The starting design is an 81-residue minibinder whose three helices sit against SsgA, a Streptomyces sporulation and cell division protein from Amycolatopsis.

Target sequence: MTASDHPVSYFTTAVLLERRQADGQRTRLGERVGVELRYLRNDPFAVTLLIDYAHASPGDQAEWRFARRMLAAARTVLVGGPGSDVAIAPCPCRRHVEFGLADRAAGHGYRLGMTAVDVNAALLVFDQIVALDAEPHIAPNLDEIGAELRAMLAAETGRGGDR

Starting design: MSERRRAILEFIEEIKRLLRKLKILLAGFYEPEGMTRDEVFDAFISGEPPPYKPPSDEIEDIYRSMDRLEEDVREAEEALA

Modelled complex:
């Protein structure tokens, strides 16, 4: 019944620039594909990219999840980290943002181009749900959460004893 | 079997879910160095991502807070076992 469970989505068309198969064969494309950037209020740190391949094989991975802050930073700098399936960077002209997408289990890879206008518009839409500056601090309450757990445990273990 | 014991166990599960999500999301904050954009993408999609510089002090502080919370969870589980 809560609106917070509904995804908020930004739909656009992107360009599938390159596809790499498990055997390492690379195919350069220029194919337009439908994409969705999906955001949830109850998962405010993350964005999901979904690709609707026009002529994909049935086994192609269509969904990647990554930090919203990566998308924001990628308007100006190349980002991507150890263990991530996603790397993002602006093109030199700054009119596009490019995604490097890995399906590491299958050995597949993709390069996808999206306009900077679309990236900015998506970020604006998500900002209306949870402001980027007002994202729950990743860390601000971790120590407080620990303190709460310790207090609950102390009350439980102390309840059974007479001094 | 107390209500308080159940609440603690439920809270522990929430904390574990939070920690798993944060570990995934924080992995994306590293910035690669010493390579062109095309070199990074080629390495990334081949399954052999490039070396990365260390995370910022802010990210390192977050990892330290996560480690402390993991210790608290471990201690609570031991106390309730």

Binder helices 1 and 3 lie along the target helix spanning L142 to E156, while helix 2 covers a sheet around target A87 and R111. All structures and outcomes here come from prediction, and none has been checked by experiment. Residues belong to the binder unless marked as the target's.

## Positions 28 and 41

What does G28P+F41L do? It is predicted to boost binding and becomes the parent sequence. In helix 1, proline turns glycine's glancing contact into packing against target A67, R69 and M70. In helix 2, leucine covers less of the sheet than phenylalanine. Either substitution could supply the gain.

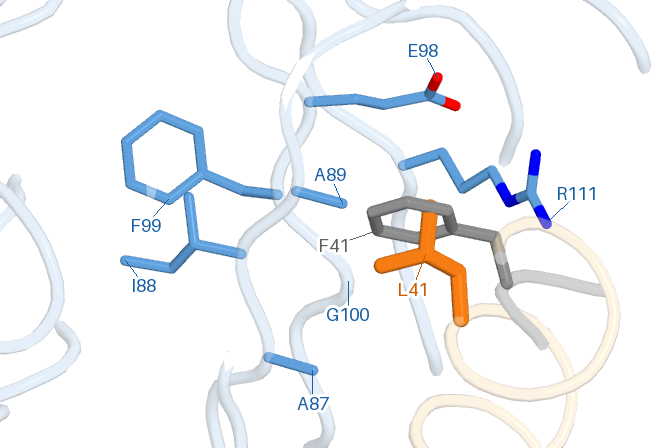
F41L is shown beside target A87, E98 and R111, with the old side chain gray, the new one orange and target residues blue. These views use one predicted model apiece and draw its polar contacts as dashes; the text counts only contacts that most of the models share.

## Positions 8 and 41

How does I8W+L41Q fare? It scores far below the parent sequence. I8 in helix 1 lay against target M152, and L41 against target A87. The new design cannot be placed reliably, so no contacts explain the loss.

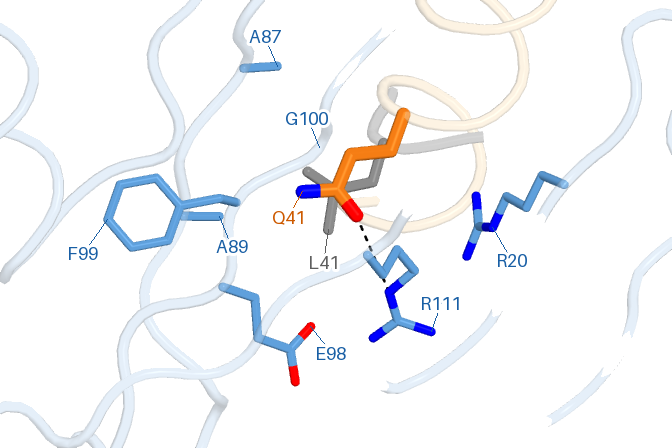
L41Q appears with target A87, E98 and R111.

## Positions 8, 15 and 38

What about I8F+I15L+D38H? This design is predicted to bind much more weakly. F8 adds contact with target L149 and L153, and L15 keeps isoleucine's partners. In helix 2, H38 trades a salt bridge to target R111 for a hydrogen bond, one possible cost.

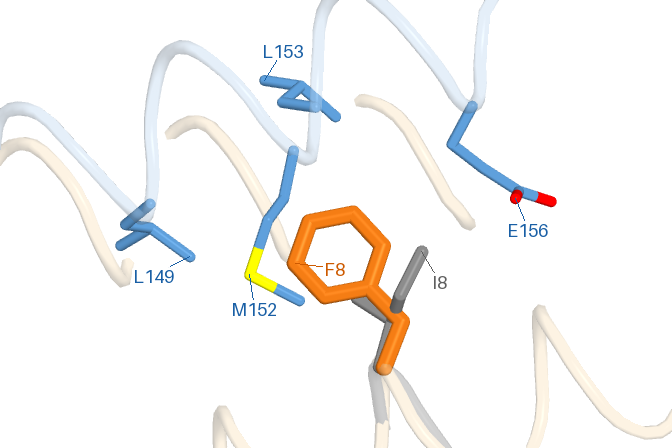
I8F is drawn with target L149, M152 and L153, the old binder overlaid on the new pose.

## Positions 7, 11 and 38

Where does A7F+F11G+D38A land? It comes out far behind in the prediction. F7 reaches target M152, but G11 gives up the ring linking helix 1 to target I145, E148, L149 and M152. A38 also loses the salt bridge to target R111. Both losses may matter.

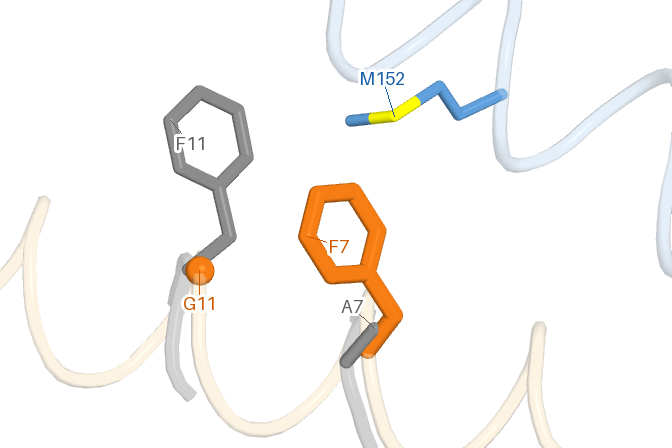
F11G and A7F appear by target M152, the old binder overlaid on the new pose.

## Positions 45 and 65

What follows from I45R+S65Y? The pair is predicted to diminish binding. In helix 2, R45 abandons isoleucine's seat on target G100 and G109, and the binder shifts. That may outweigh Y65 in helix 3 touching target D143 as well as L142.

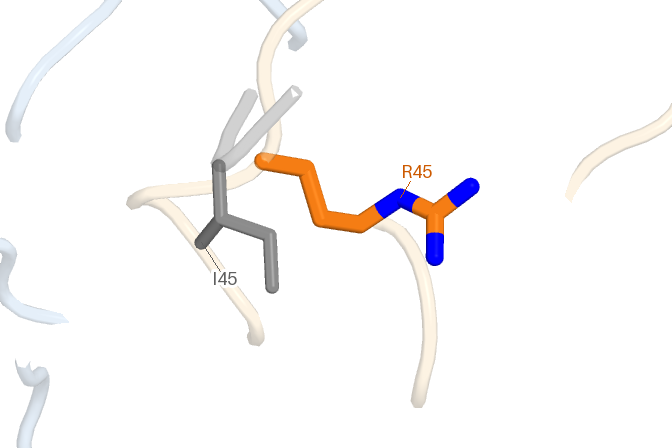
I45R is shown with the old binder overlaid on the new pose.

## Positions 11 and 62

How does F11L+I62L compare? It scores below the parent sequence. L11 keeps target E148 and L149 but loses I145 and M152, suggesting that leucine is too small to span this patch. In helix 3, position 62 moves from target A139 to L142.

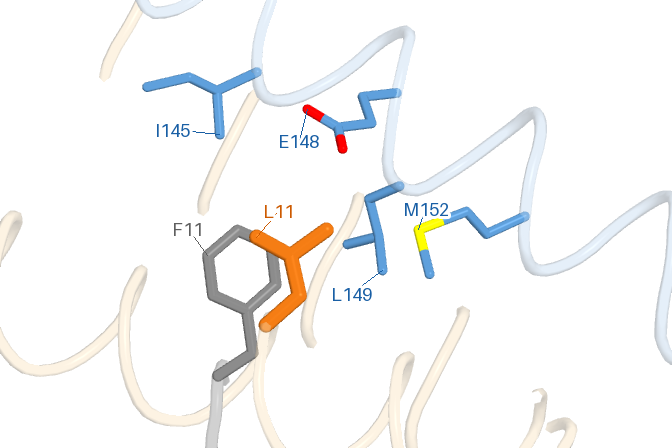
F11L is drawn with target I145, E148, L149 and M152.

## Positions 11 and 72

What happens with F11G+D72E? Predicted binding is much weaker. In helix 3, E72 preserves the salt bridge to target R150, whereas G11 has no stable partner. Removing the ring is the likelier cause, and glycine also tends to destabilize helices.

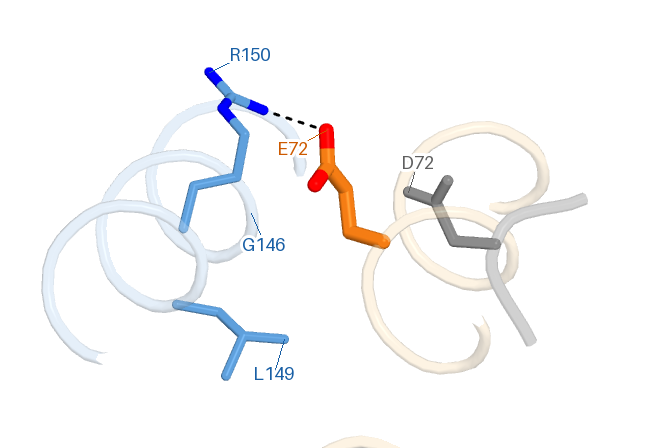
D72E appears with target G146, L149 and R150.

## Positions 41 and 72

And L41F+D72Q? It comes out behind in the prediction. F41 adds target F99 and G100, while neighboring I45 loses target G100. Q72 holds target R150 by a hydrogen bond instead of a salt bridge. Crowding or the missing charge could be responsible.

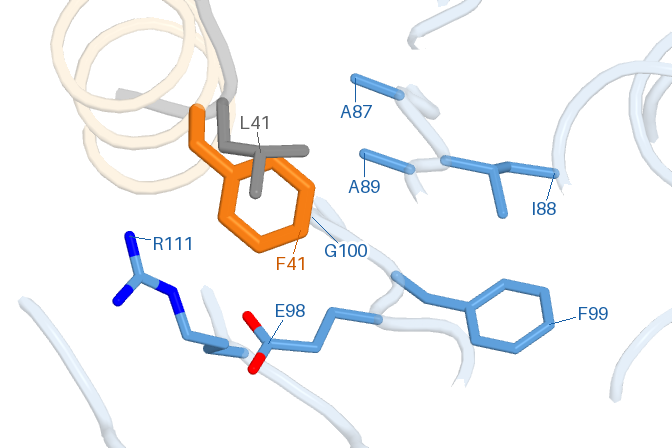
L41F is shown with target A87, F99 and G100.

## Positions 25 and 63

Which way does L25I+Y63R go? It is predicted to bind more tightly and becomes the parent sequence. In helix 1, I25 touches target F45 and I138, just as leucine did. In helix 3, R63 loses tyrosine's faint contact with target P82. These contacts leave the gain unexplained.

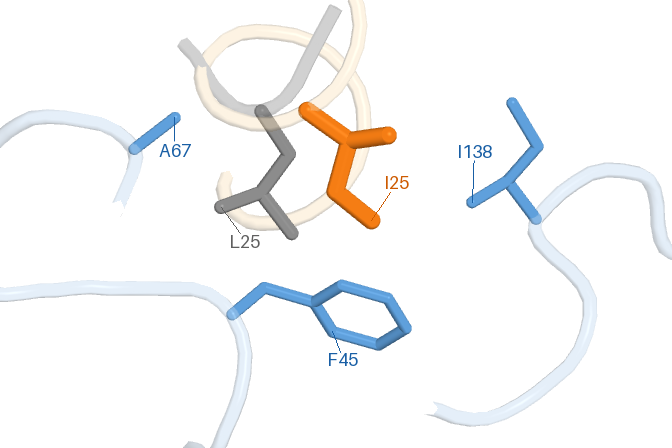
L25I appears with target F45, A67 and I138.

## Positions 4 and 21

What comes of R4L+K21W, both in helix 1? The design scores level with the parent sequence, which stays. L4 rests on target A155 and E156 without arginine's hydrogen bond and salt bridge. W21 meets target F45, whereas lysine only grazed target D43. The effects may cancel, or both be small.

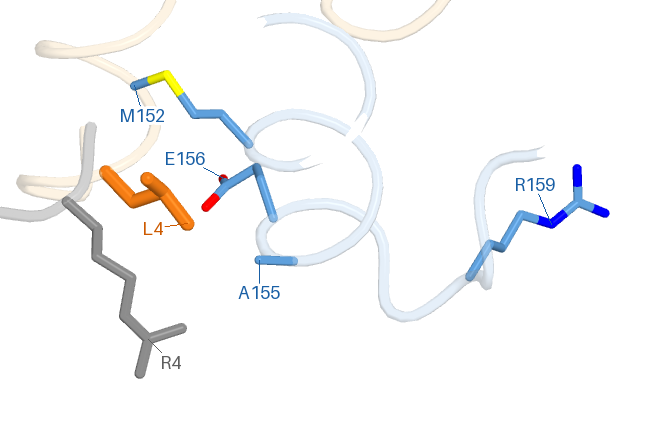
R4L is drawn with target A155 and E156.

## Positions 4, 18 and 41

How does R4Y+L18W+L41E turn out? It falls far behind in the prediction. Y4 loses the salt bridge to target E156, and W18 stays on target P140. E41 leaves target A87 and pairs with target R20 and R111, but sits near the like-charged target E18. No single cause can be isolated.

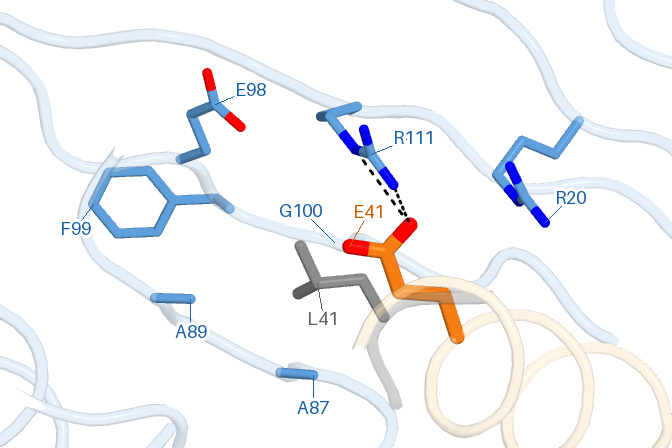
L41E is shown with target R20, A87 and R111.

## Positions 27 and 37

What would you expect of A27G+R37Y? It is predicted to diminish binding sharply. In helix 1, G27 loses a backbone hydrogen bond to target G81. In helix 2, Y37 keeps target A89 but lacks arginine's salt bridge to target E98 and hydrogen bond to target P90. These polar links may help anchor the binder.

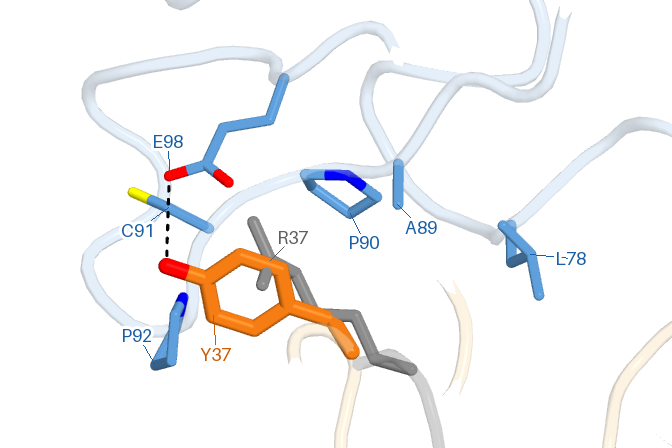
R37Y appears with target A89, P90 and E98.

## Positions 29, 45 and 50

Where does F29Y+I45M+P50V fall? It scores above the parent sequence and replaces it. Y29 in helix 1 stays on target I138, and loop position 50 still has no lasting contact. M45 keeps target G100, G109 and Y110 while exchanging R20 for E18 and R111. Flexible methionine may suit the sheet, though its share is unknown.

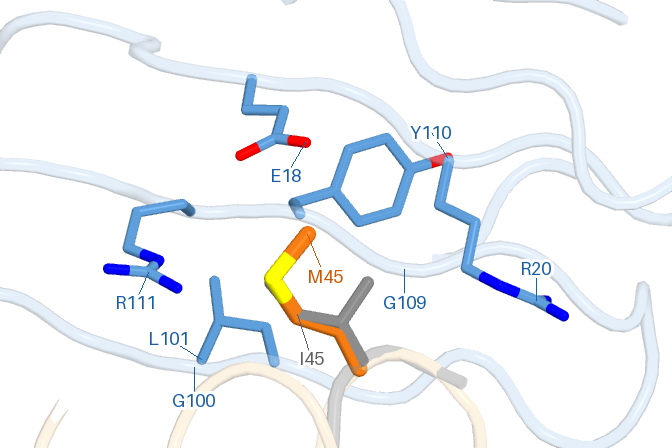
I45M is drawn with target E18, G100, G109 and R111.

## Positions 25, 46 and 69

What does I25F+S46D+L69V bring? It is predicted to bind more weakly, even though D46 in helix 2 gains salt bridges to target R20 and R26. F25 keeps isoleucine's partners, and position 69 in helix 3 moves from target I145 to L142. Poorer nonpolar fit may outweigh the new charge pairs.

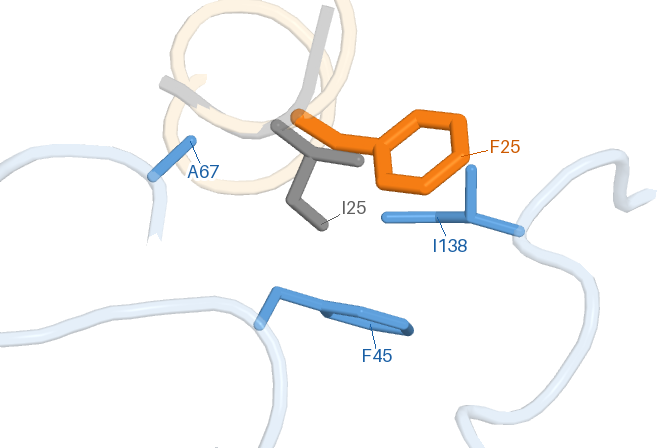
I25F is shown with target F45, A67 and I138.

## Positions 12, 26 and 32

How about I12R+L26R+P32A? It scores far below the parent sequence. Two helix 1 residues with marginal contacts become arginines, of which only R26 settles against the target, at F45. In the loop, A32 mostly loses proline's contact with target L78. The added charges may disturb nearby packing, since I24, I25 and P28 all lose partners.

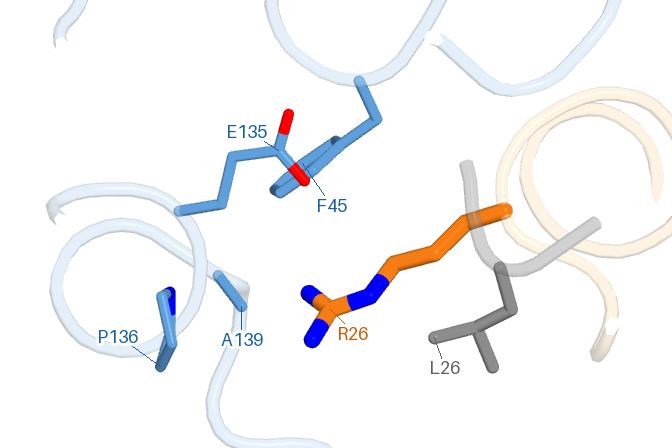
L26R appears with target F45 and E135, the old binder overlaid on the new pose.

## Positions 18 and 79

What is the effect of L18M+A79V? Predicted binding is essentially unchanged, and the parent sequence stays. M18 in helix 1 rests on target L142 and I145, which leucine only skimmed, while V79 in helix 3 keeps target L153. Extra contact need not bring a gain.

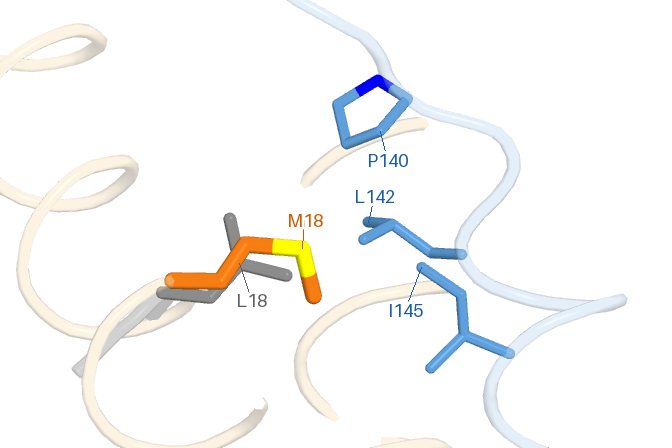
L18M is drawn with target P140, L142 and I145.

## Positions 15 and 41

How does I15L+L41D do? It comes out about even in the prediction and is not kept. L15 retains target I145 and L149. D41 trades packing on target A87, I88 and A89 for a salt bridge to target R111, while R37 loses its bridge to target E98. New contacts, including some around Y30, may compensate.

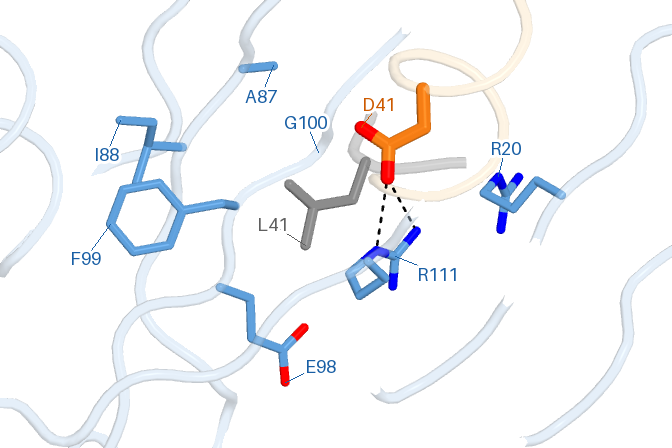
L41D appears with target R20, A87 and R111.

## Positions 45 and 46

What happens with M45I+S46R? It scores about the same, so the parent sequence stands. I45 covers much the same surface as methionine, and R46 stays against target R20 despite their like charges. This suggests that methionine is not essential here.

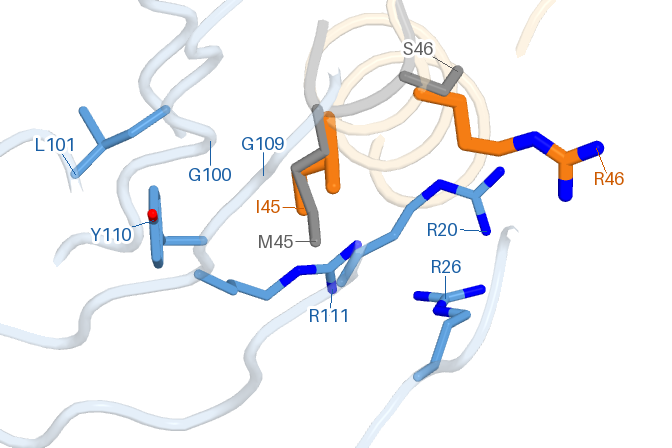
M45I and S46R are shown with target R20, G100 and G109.

## What the target favors

The best design carries L25I+P50V+Y63R together with G28P+F29Y+F41L+I45M. It scores far above the starting design, and its interface is predicted with confidence.

Its sequence: MSERRRAILEFIEEIKRLLRKLKIILAPYYEPEGMTRDEVLDAFMSGEPVPYKPPSDEIEDIRRSMDRLEEDVREAEEALA

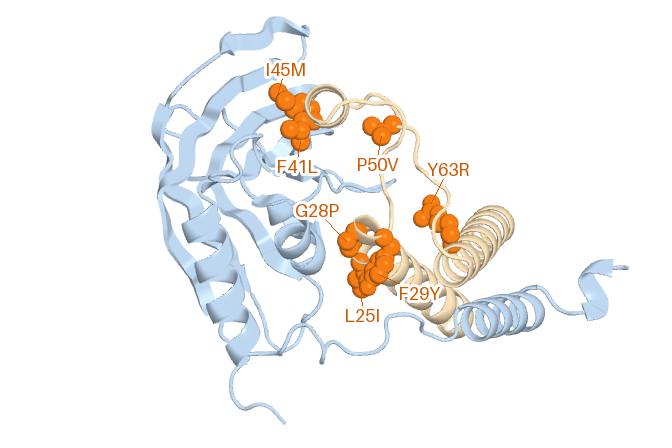
The whole complex is shown with the target pale blue, the binder pale orange and side chains that differ from the start as orange spheres.

Along the target helix, the predictions favor a nonpolar face built from I8, F11, I15 and L69, with a large ring at 11: every design that shrinks it falls behind. Near the end of helix 1, they favor compact nonpolar residues, with I25 on target F45 and I138, and P28 on target A67 and M70.

On the sheet, they favor methionine or isoleucine at 45 and leucine at 41, although aspartate at 41 is tolerated in one design. Around these patches, they favor complementary charges: R37 with target E98, D38 with target R111, and D72 with target R150.

The predictions argue against neutral replacements at those three positions, aromatic residues at 8, and arginine at 12, 26 or 45. Because every design changes several residues at once, each of these preferences remains an inference.